# Fitting a minibinder to a DUF3224 protein

A leucine in a short helix sat at the center of the target site, touched by side chains from two of the binder's helices. The target was a DUF3224 domain-containing protein from Sebaldella, and the binder had 90 residues. Every structure and change in binding described here was computed, not measured.

Target sequence: MNKTTLEVLSWDEPLIEDFSAENAVNIAKAKYKSTGWMRGTFTSVYLIHYTIYNPQKLHEVRSTFTGYTIFSGIINGKAGSITFLETGEHSKNSLISSLSIKPEAATNDFMGLEGSGKYTFENGQIILITEF

Starting design: MLEEYSEKEIKELREFVEKLIELAEKKDAKGFYKFLDENLDKTDAIIIIAAEEGEGVNPLFLYDMLFQYAENGELEKPLEFLEKVREILK

Co-folded model of the target and the binder:
């Protein structure tokens, strides 16, 4: 298993002003810089379904998400891009995620690559753990 | 956003922040985590206040990072955050 450190560069998500507690769906866009195994940039778009949304009580917020993330950069001297399909859930101090490579979307040296990953949190940093 | 809080609530938030700073300066990570977790309404409030000062900041991300730093015993970043909040609450 290989570790990649992600530094959040941006998280853009509009405020939900007229939230219905059971049915809030939102779109978020994120950008990361990565170091370690996968060196480059990650760009993500998430579709987020909030099962509990309260912008005044952050500890109560619960969601599930699906997204696509594009890594562009270098792995072990090889270059190109990899698209991941992500699914997961977020709650108080908890992020559970599953990433899978979409091999038909990979470019250059990563064409045909298959694999999986998950996010974890170590020493105040977001870590992507991958198996290719 | 500060105008949504009474003078009493602002005083309580200032006291809350000062206690967290004391714990962080003492490097008491377990006490810091416990104090955040036992006072979630105030923890939420200071993060929301801080997020309104930041550009494009997701308050949920700040919330998660604060607790993760505390759980890992790494209080330098939490202390920097709290010093900023203290200035805002003056």
């Amino acid at each position: 298993m290989n570790k990649t450190t992600l530094e959040v560069l941006s998280w853009d998500e509009p405020l939900i002003e007229d939230f219905s507690a059971e049915n809030a769906v939102n779109i978020a866009k994120a950008k990361y810089k990565s170091t370690g195994w996968m060196r480059g940039t990650f760009t993500s778009v998430y579709l987020i379904h909030y099962t509990i949304y309260n912008p005044q009580k952050l500890h109560e917020v619960r969601s599930t998400f699906t997204g696509y993330t594009i890594f562009s950069g270098i792995i072990n001297g090889k270059a190109g891009s990899i698209t991941f399909l992500e699914t997961g859930e977020h709650s108080k101090n908890s992020l559970i995620s599953s990433l899978s490579i979409k091999p038909e979307a990979a470019t250059n040296d990563f064409m045909g690559l298959e694999g999986s990953g998950k996010y974890t949190f170590e020493n105040g940093q977001i870590i992507l753990i991958t198996e290719f | 956003m500060l105008e949504e809080y009474s003078e009493k609530e602002i005083k309580e938030l200032r006291e809350f922040v000062e206690k967290l700073i004391e714990l962080a300066e003492k490097k008491d990570a377990k006490g810091f985590y416990k104090f955040l977790d036992e006072n979630l309404d105030k923890t939420d409030a200071i993060i929301i206040i801080a997020a309104e000062e930041g550009e494009g900041v997701n308050p949920l991300f700040l919330y998660d990072m604060l607790f993760q730093y505390a759980e890992n015993g790494e209080l330098e970043k939490p202390l920097e955050f709290l010093e900023k909040v203290r200035e805002i609450l003056k």

That leucine was the target's Leu58. Binder helices 3 and 4 met it and its neighbor His59, and helix 4 continued across the target's strands toward His90, Lys92 and Phe121.

## Step 1: Position 58

With serine in place of the binder's Asn58, predicted binding held about steady. Both small polar residues rested against the target's Trp11 from a binder loop, so shortening the side chain apparently cost little. Asparagine stayed.

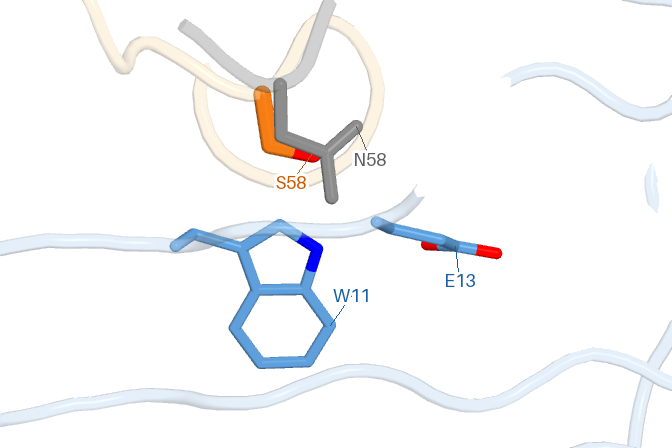
Serine in place of Asn58 near the target's Trp11 and Glu13, with the old side chain gray, the new one orange and target residues blue. Only one of the repeated predictions is pictured each time, with dashes for its possible hydrogen bonds; the text follows the consensus of the predictions, so the two can differ.

## Step 2: Position 63

The variant with valine in place of the binder's Tyr63 was predicted to bind about as strongly as the best design so far. The tyrosine, on helix 4, had spanned the target's Leu58, His59 and Lys92, whereas valine reached only Leu58. New packing by nearby binder residues against the target's Val8, His90 and Phe121 may have compensated. The edit was not kept.

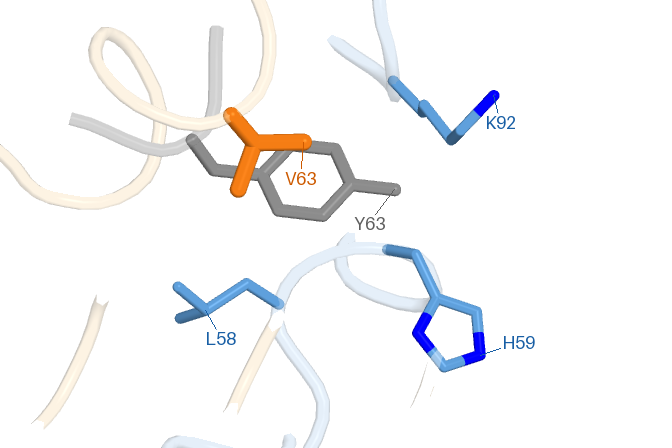
Valine in place of Tyr63, with the target's Leu58, His59 and Lys92.

## Step 3: Position 44

Asparagine in place of the binder's Asp44 gave weaker computed binding. From helix 3, the aspartate had hydrogen-bonded to the backbone of the target's Leu58 and His59, and to the His59 side chain. The variant could not be placed reliably, so its contacts were unknown. A charged carboxylate accepts hydrogen bonds better than a neutral amide, which may explain the loss. Aspartate remained.

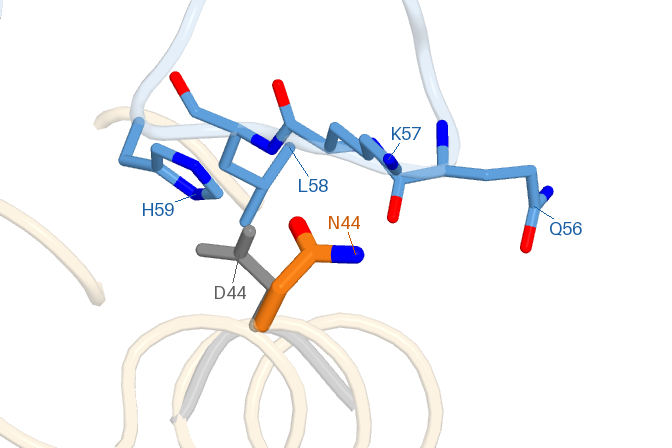
Asparagine in place of Asp44, laid onto the earlier pose beside the target's Gln56, Lys57, Leu58 and His59.

## Step 4: Position 47

Leucine in place of the binder's Ile47 likely left the modelled binding much as it was. Either hydrophobic isomer lay against the target's Leu58 from helix 3, although the binder's Asp44 lost its hydrogen bond to the target's His59 backbone. Isoleucine stayed.

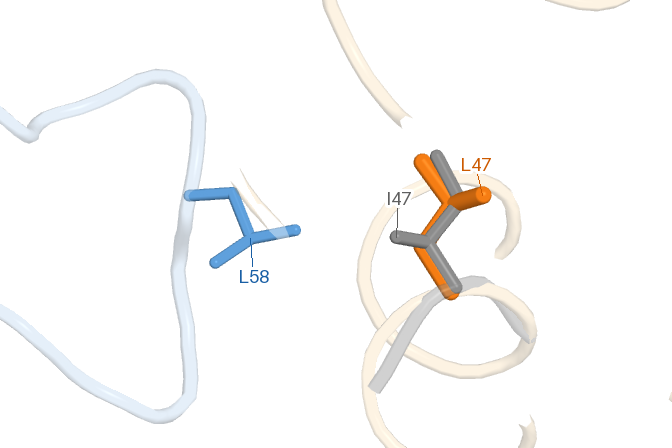
Leucine in place of Ile47 beside the target's Leu58, with the old binder laid onto the new pose.

## Step 5: Position 68

All told, phenylalanine in place of the binder's Gln68 made predicted binding far stronger. The glutamine on helix 4 had touched only the target's Phe121, while the ring also reached Gly124, Gln125 and Ile126. A flat, nonpolar side chain probably covered this largely hydrophobic patch better than an amide could. This became the best design so far.

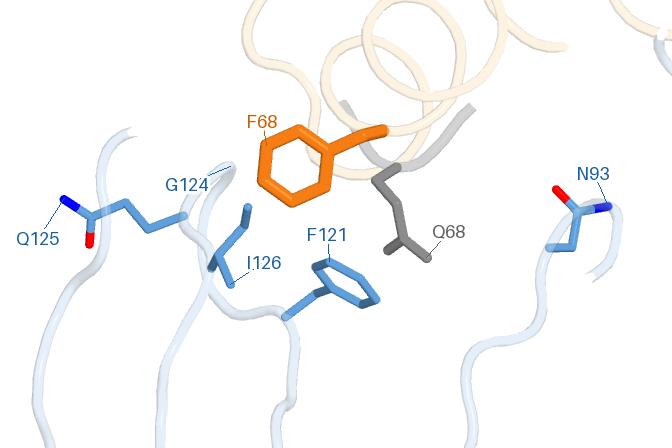
Phenylalanine in place of Gln68, with the target's Asn93, Phe121, Gly124, Gln125 and Ile126.

## Step 6: Positions 47 and 64

With valine in place of the binder's Ile47 and tryptophan in place of its Asp64, binding rose in the model. Valine maintained the contact with the target's Leu58. Tryptophan, on helix 4, hydrogen-bonded to the target's His90 as aspartate had, and also packed against His90 and Leu95. An indole offers both a hydrogen-bond donor and a broad nonpolar face, but this step could not apportion the credit. Both edits were carried forward.

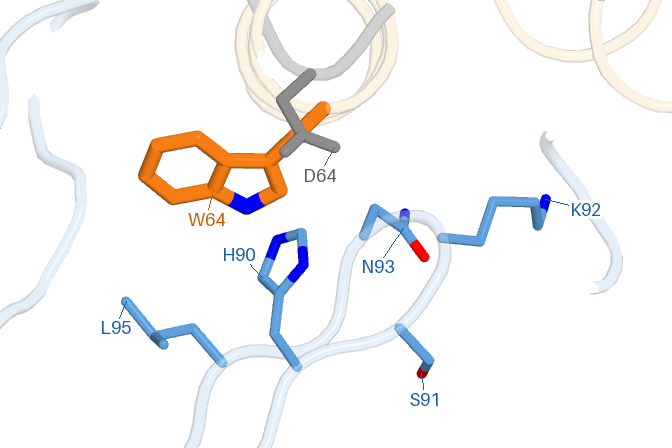
Tryptophan in place of Asp64, with the target's His90, Lys92 and Leu95.

## Step 7: Position 48

The variant with leucine in place of the binder's Ile48 was expected to bind less strongly than the best design so far. On helix 3, both residues touched the target's Gln56 and Leu58. Farther away, the binder's Tyr69 and Asn72 left the target's Phe121 while its Trp64 reached it, but no clear cause emerged. The edit was set aside.

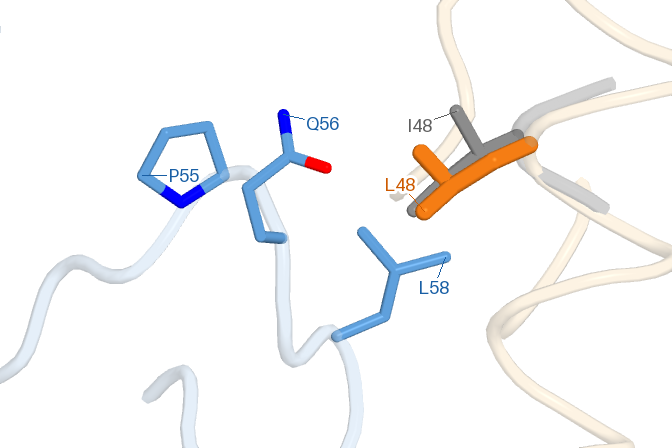
Leucine in place of Ile48, with the target's Pro55, Gln56 and Leu58.

## Step 8: Position 63

Computed binding was weaker with arginine in place of the binder's Tyr63. Arginine still lay against the target's Leu58 and His59, but traded packing on Lys92 for hydrogen bonds to that residue's backbone and to Asn93. The binder shifted, losing the salt bridge from its Asp41 to the target's Lys57 and the contact between its Val47 and the target's Leu58. The new bonds seemingly did not repay the rearrangement, and tyrosine stayed.

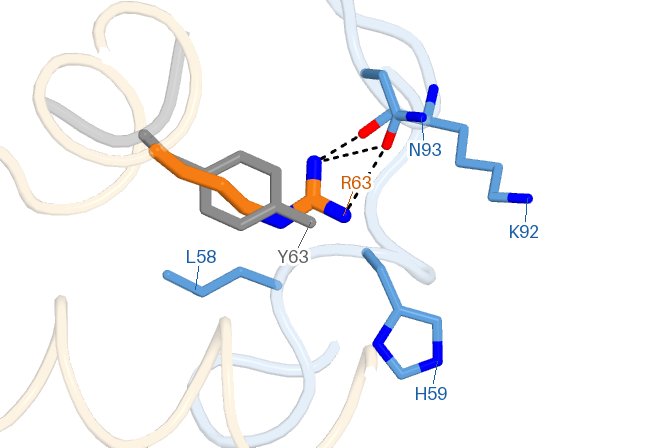
Arginine in place of Tyr63 near the target's Leu58, His59, Lys92 and Asn93, with the old binder laid onto the new pose.

## Step 9: Position 33

Glutamine in place of the binder's Tyr33 likely worsened the modelled binding. The tyrosine had reached from helix 2 to hydrogen-bond with the target's Asn93, which glutamine only grazed. The long, rigid ring probably held its polar tip where a flexible chain did not. Tyrosine was retained.

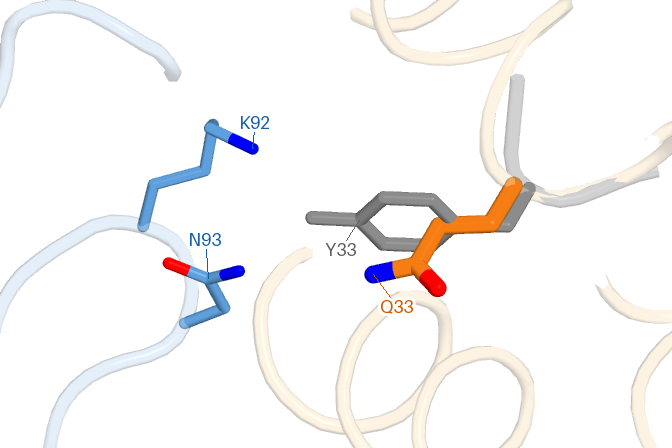
Glutamine in place of Tyr33, with the target's Lys92 and Asn93.

## Step 10: Position 69

Overall, proline in place of the binder's Tyr69 weakened predicted binding. Tyrosine had rested on the target's Phe121, whereas proline merely brushed Gly124, and the binder's Asn72 lost Phe121 too. Proline also lacks a backbone NH and may have strained helix 4 here. The edit was dropped.

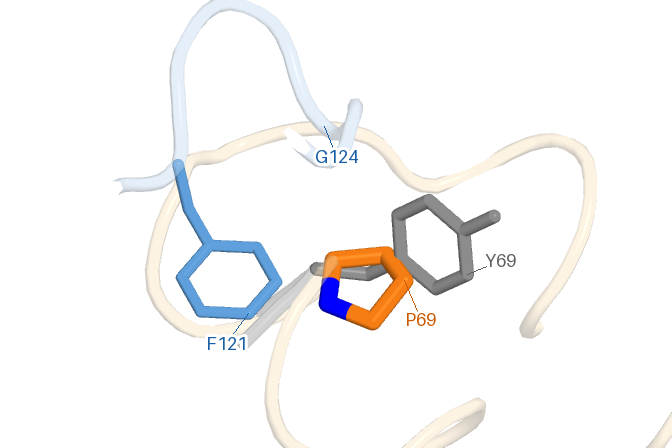
Proline in place of Tyr69, with the target's Phe121 and Gly124.

## Step 11: Position 59

With arginine in place of the binder's Pro59, binding stayed roughly level in the model. At the start of helix 4, proline had touched just the target's Leu58. Arginine added Leu15, Pro55 and a hydrogen bond to the Pro55 backbone, but the cost of ordering a long side chain may have offset these. Proline stayed.

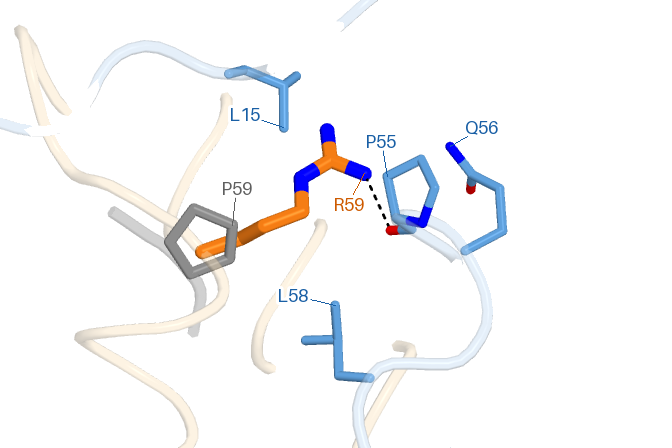
Arginine in place of Pro59, with the target's Leu15, Pro55, Gln56 and Leu58.

## Step 12: Positions 33 and 59

The variant with lysine in place of the binder's Tyr33 and aspartate in place of its Pro59 was predicted to bind less strongly. Lysine lost the hydrogen bond to the target's Asn93, echoing step 9. Aspartate still touched the target's Leu58, but put a charge against a nonpolar side chain. Either edit could have hurt, and neither was kept.

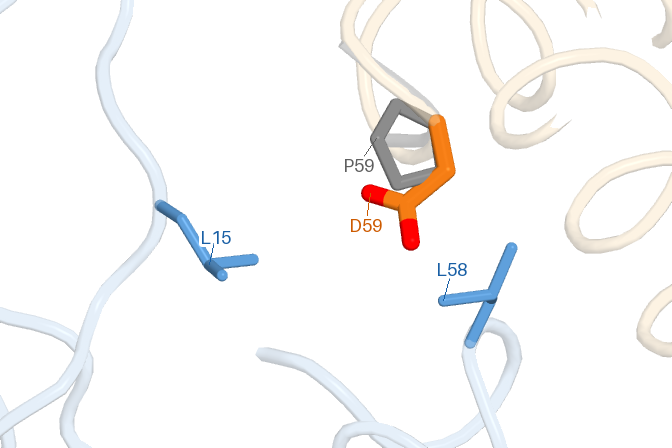
Aspartate in place of Pro59, with the target's Leu15 and Leu58.

## Step 13: Position 60

Proline in place of the binder's Leu60 gave tighter computed binding. It kept the contacts with the target's Tyr50 and Val61 but gave up Leu58. The binder's Glu52 and Asn58 reached the target's Leu15, with Asn58 also meeting Ile16, while its Asp41 lost the salt bridge to the target's Lys57. Proline fits well in a helix's first turn, and may have settled the preceding loop against the target. This became the best design so far.

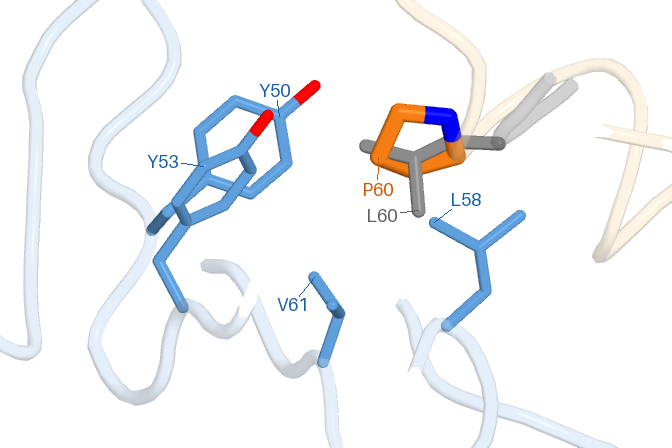
Proline in place of Leu60, with the target's Tyr50, Tyr53, Leu58 and Val61.

## Step 14: Positions 63 and 77

Histidine in place of the binder's Tyr63, together with arginine in place of its Lys77, likely made modelled binding far worse. Histidine held the target's Leu58 and His59 but not Lys92. The binder's Trp64 left the target's Val61, Ser91 and Lys92 for Leu95 and Phe121. On helix 5, arginine formed a salt bridge with the target's Glu7, which lysine had scarcely reached. The disturbance around helix 4 was a plausible cause, though the edits were not separated. Both were discarded.

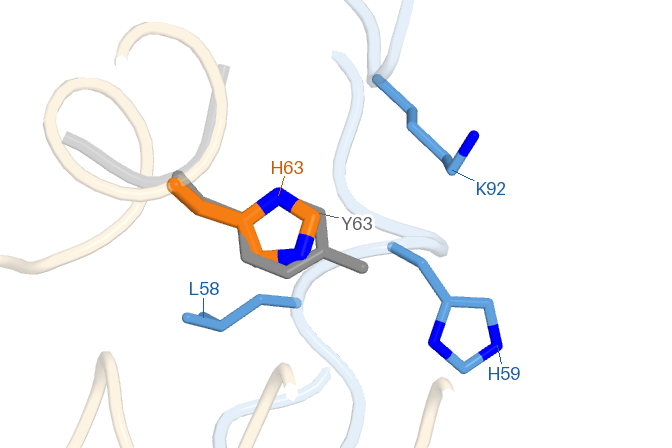
Histidine in place of Tyr63, with the target's Leu58, His59 and Lys92.

## Step 15: Positions 37 and 48

Taken together, asparagine in place of the binder's Asp37 and leucine in place of its Ile48 strengthened predicted binding. On helix 2, a salt bridge to the target's Lys92 became a hydrogen bond, while position 48 moved from the target's Gln56 and Leu58 to Pro55. These contacts did not explain the gain. Leucine alone had hurt in step 7, but the binder had since acquired Pro60, so asparagine could not simply be credited. Both edits were carried forward.

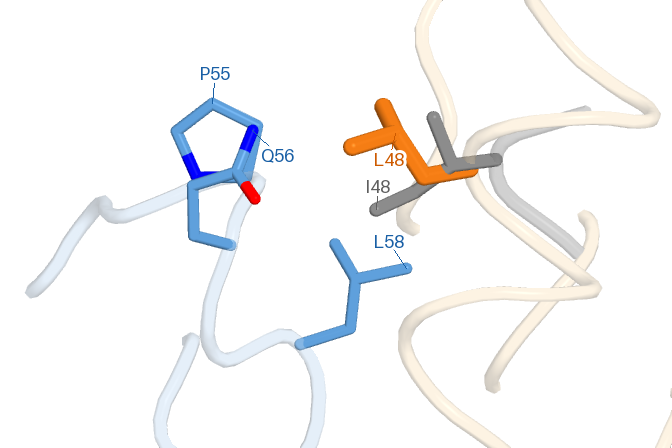
Leucine in place of Ile48, with the target's Pro55, Gln56 and Leu58.

## Step 16: Position 63

With valine in place of the binder's Tyr63, binding fell sharply in the model. Valine touched the target's Leu58 and His59 but missed Lys92. Despite some new packing elsewhere, the binder's Glu52 and Asn58 lost the target's Leu15, and Asn58 lost a hydrogen bond to the target's Ile16 backbone. The same edit had been neutral in step 2, suggesting that the interface had come to depend on tyrosine as its surroundings changed. Tyrosine stayed.

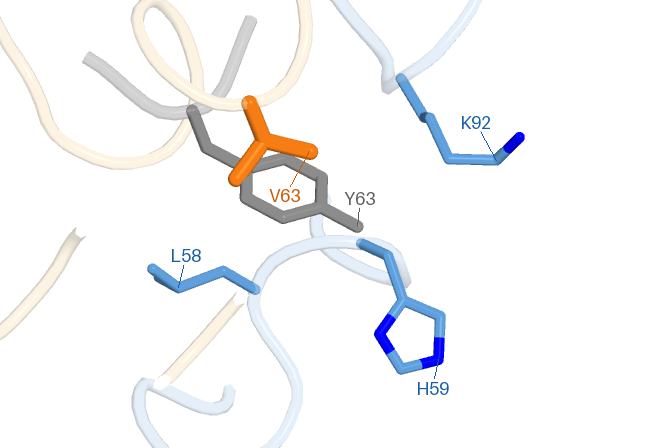
Valine in place of Tyr63, with the target's Leu58, His59 and Lys92.

## Step 17: Position 64

The variant with aspartate in place of the binder's Trp64 was predicted to bind less strongly than the best design so far. Tryptophan had by then covered the target's Tyr50, Val61, His90, Ser91 and Lys92; aspartate touched and hydrogen-bonded to His90 alone. The binder's Phe68 also lost the target's His90, Asn93 and Ser94. This reversal isolated one edit from step 6 and suggested that the indole's bulk both filled the site and supported its neighbor. Tryptophan was retained.

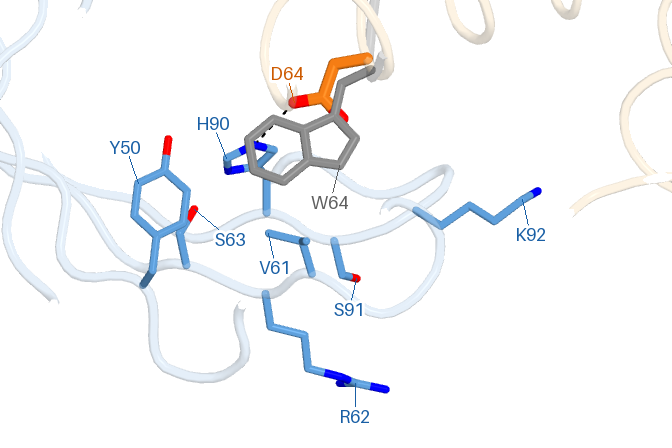
Aspartate in place of Trp64, with the target's Tyr50, Val61, His90, Ser91 and Lys92.

## The final design

The best design overall came from step 15 and carried Asn37, Val47, Leu48, Pro60, Trp64 and Phe68. It was predicted to bind far more strongly than the starting design, with a confidently modelled interface.

Final design: MLEEYSEKEIKELREFVEKLIELAEKKDAKGFYKFLNENLDKTDAIVLIAAEEGEGVNPPFLYWMLFFYAENGELEKPLEFLEKVREILK

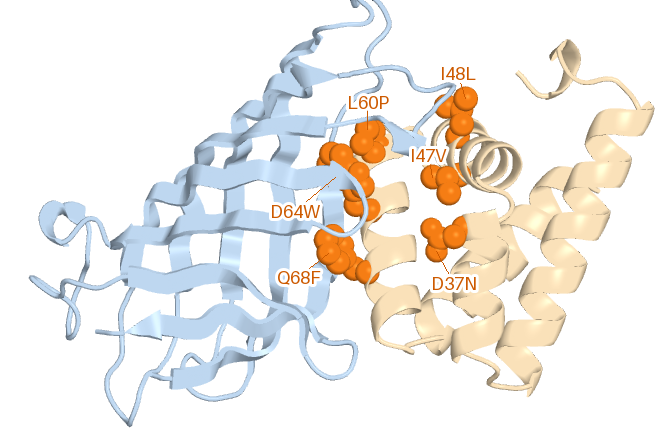
The final complex, with the target pale blue, the binder pale orange and the side chains that differ from the start as orange spheres.

## What this target wanted

The predictions favored large aromatic side chains along binder helix 4. Phenylalanine at 68, beside the target's Phe121, gave the largest gain. Tryptophan at 64 covered the surface from the target's Tyr50 to Lys92, and tyrosine at 63 linked the target's Leu58 and His59 to Lys92. Proline was favored at 60, in that helix's first turn.

Among the binder's polar contacts, the predictions favored aspartate at 44, facing the target's Leu58 and His59 backbone, and tyrosine at 33, reaching the target's Asn93. Binder position 47 accepted several branched hydrophobic residues against the target's Leu58, while Asn37 and Leu48 were supported only as a pair.

The predictions argued against removing the charge at binder position 44, putting proline at 69, or giving up the aromatic residues at 33, 64 and 68. They also disfavored replacing the binder's Tyr63 once the surrounding interface had developed, even with a residue tolerated earlier.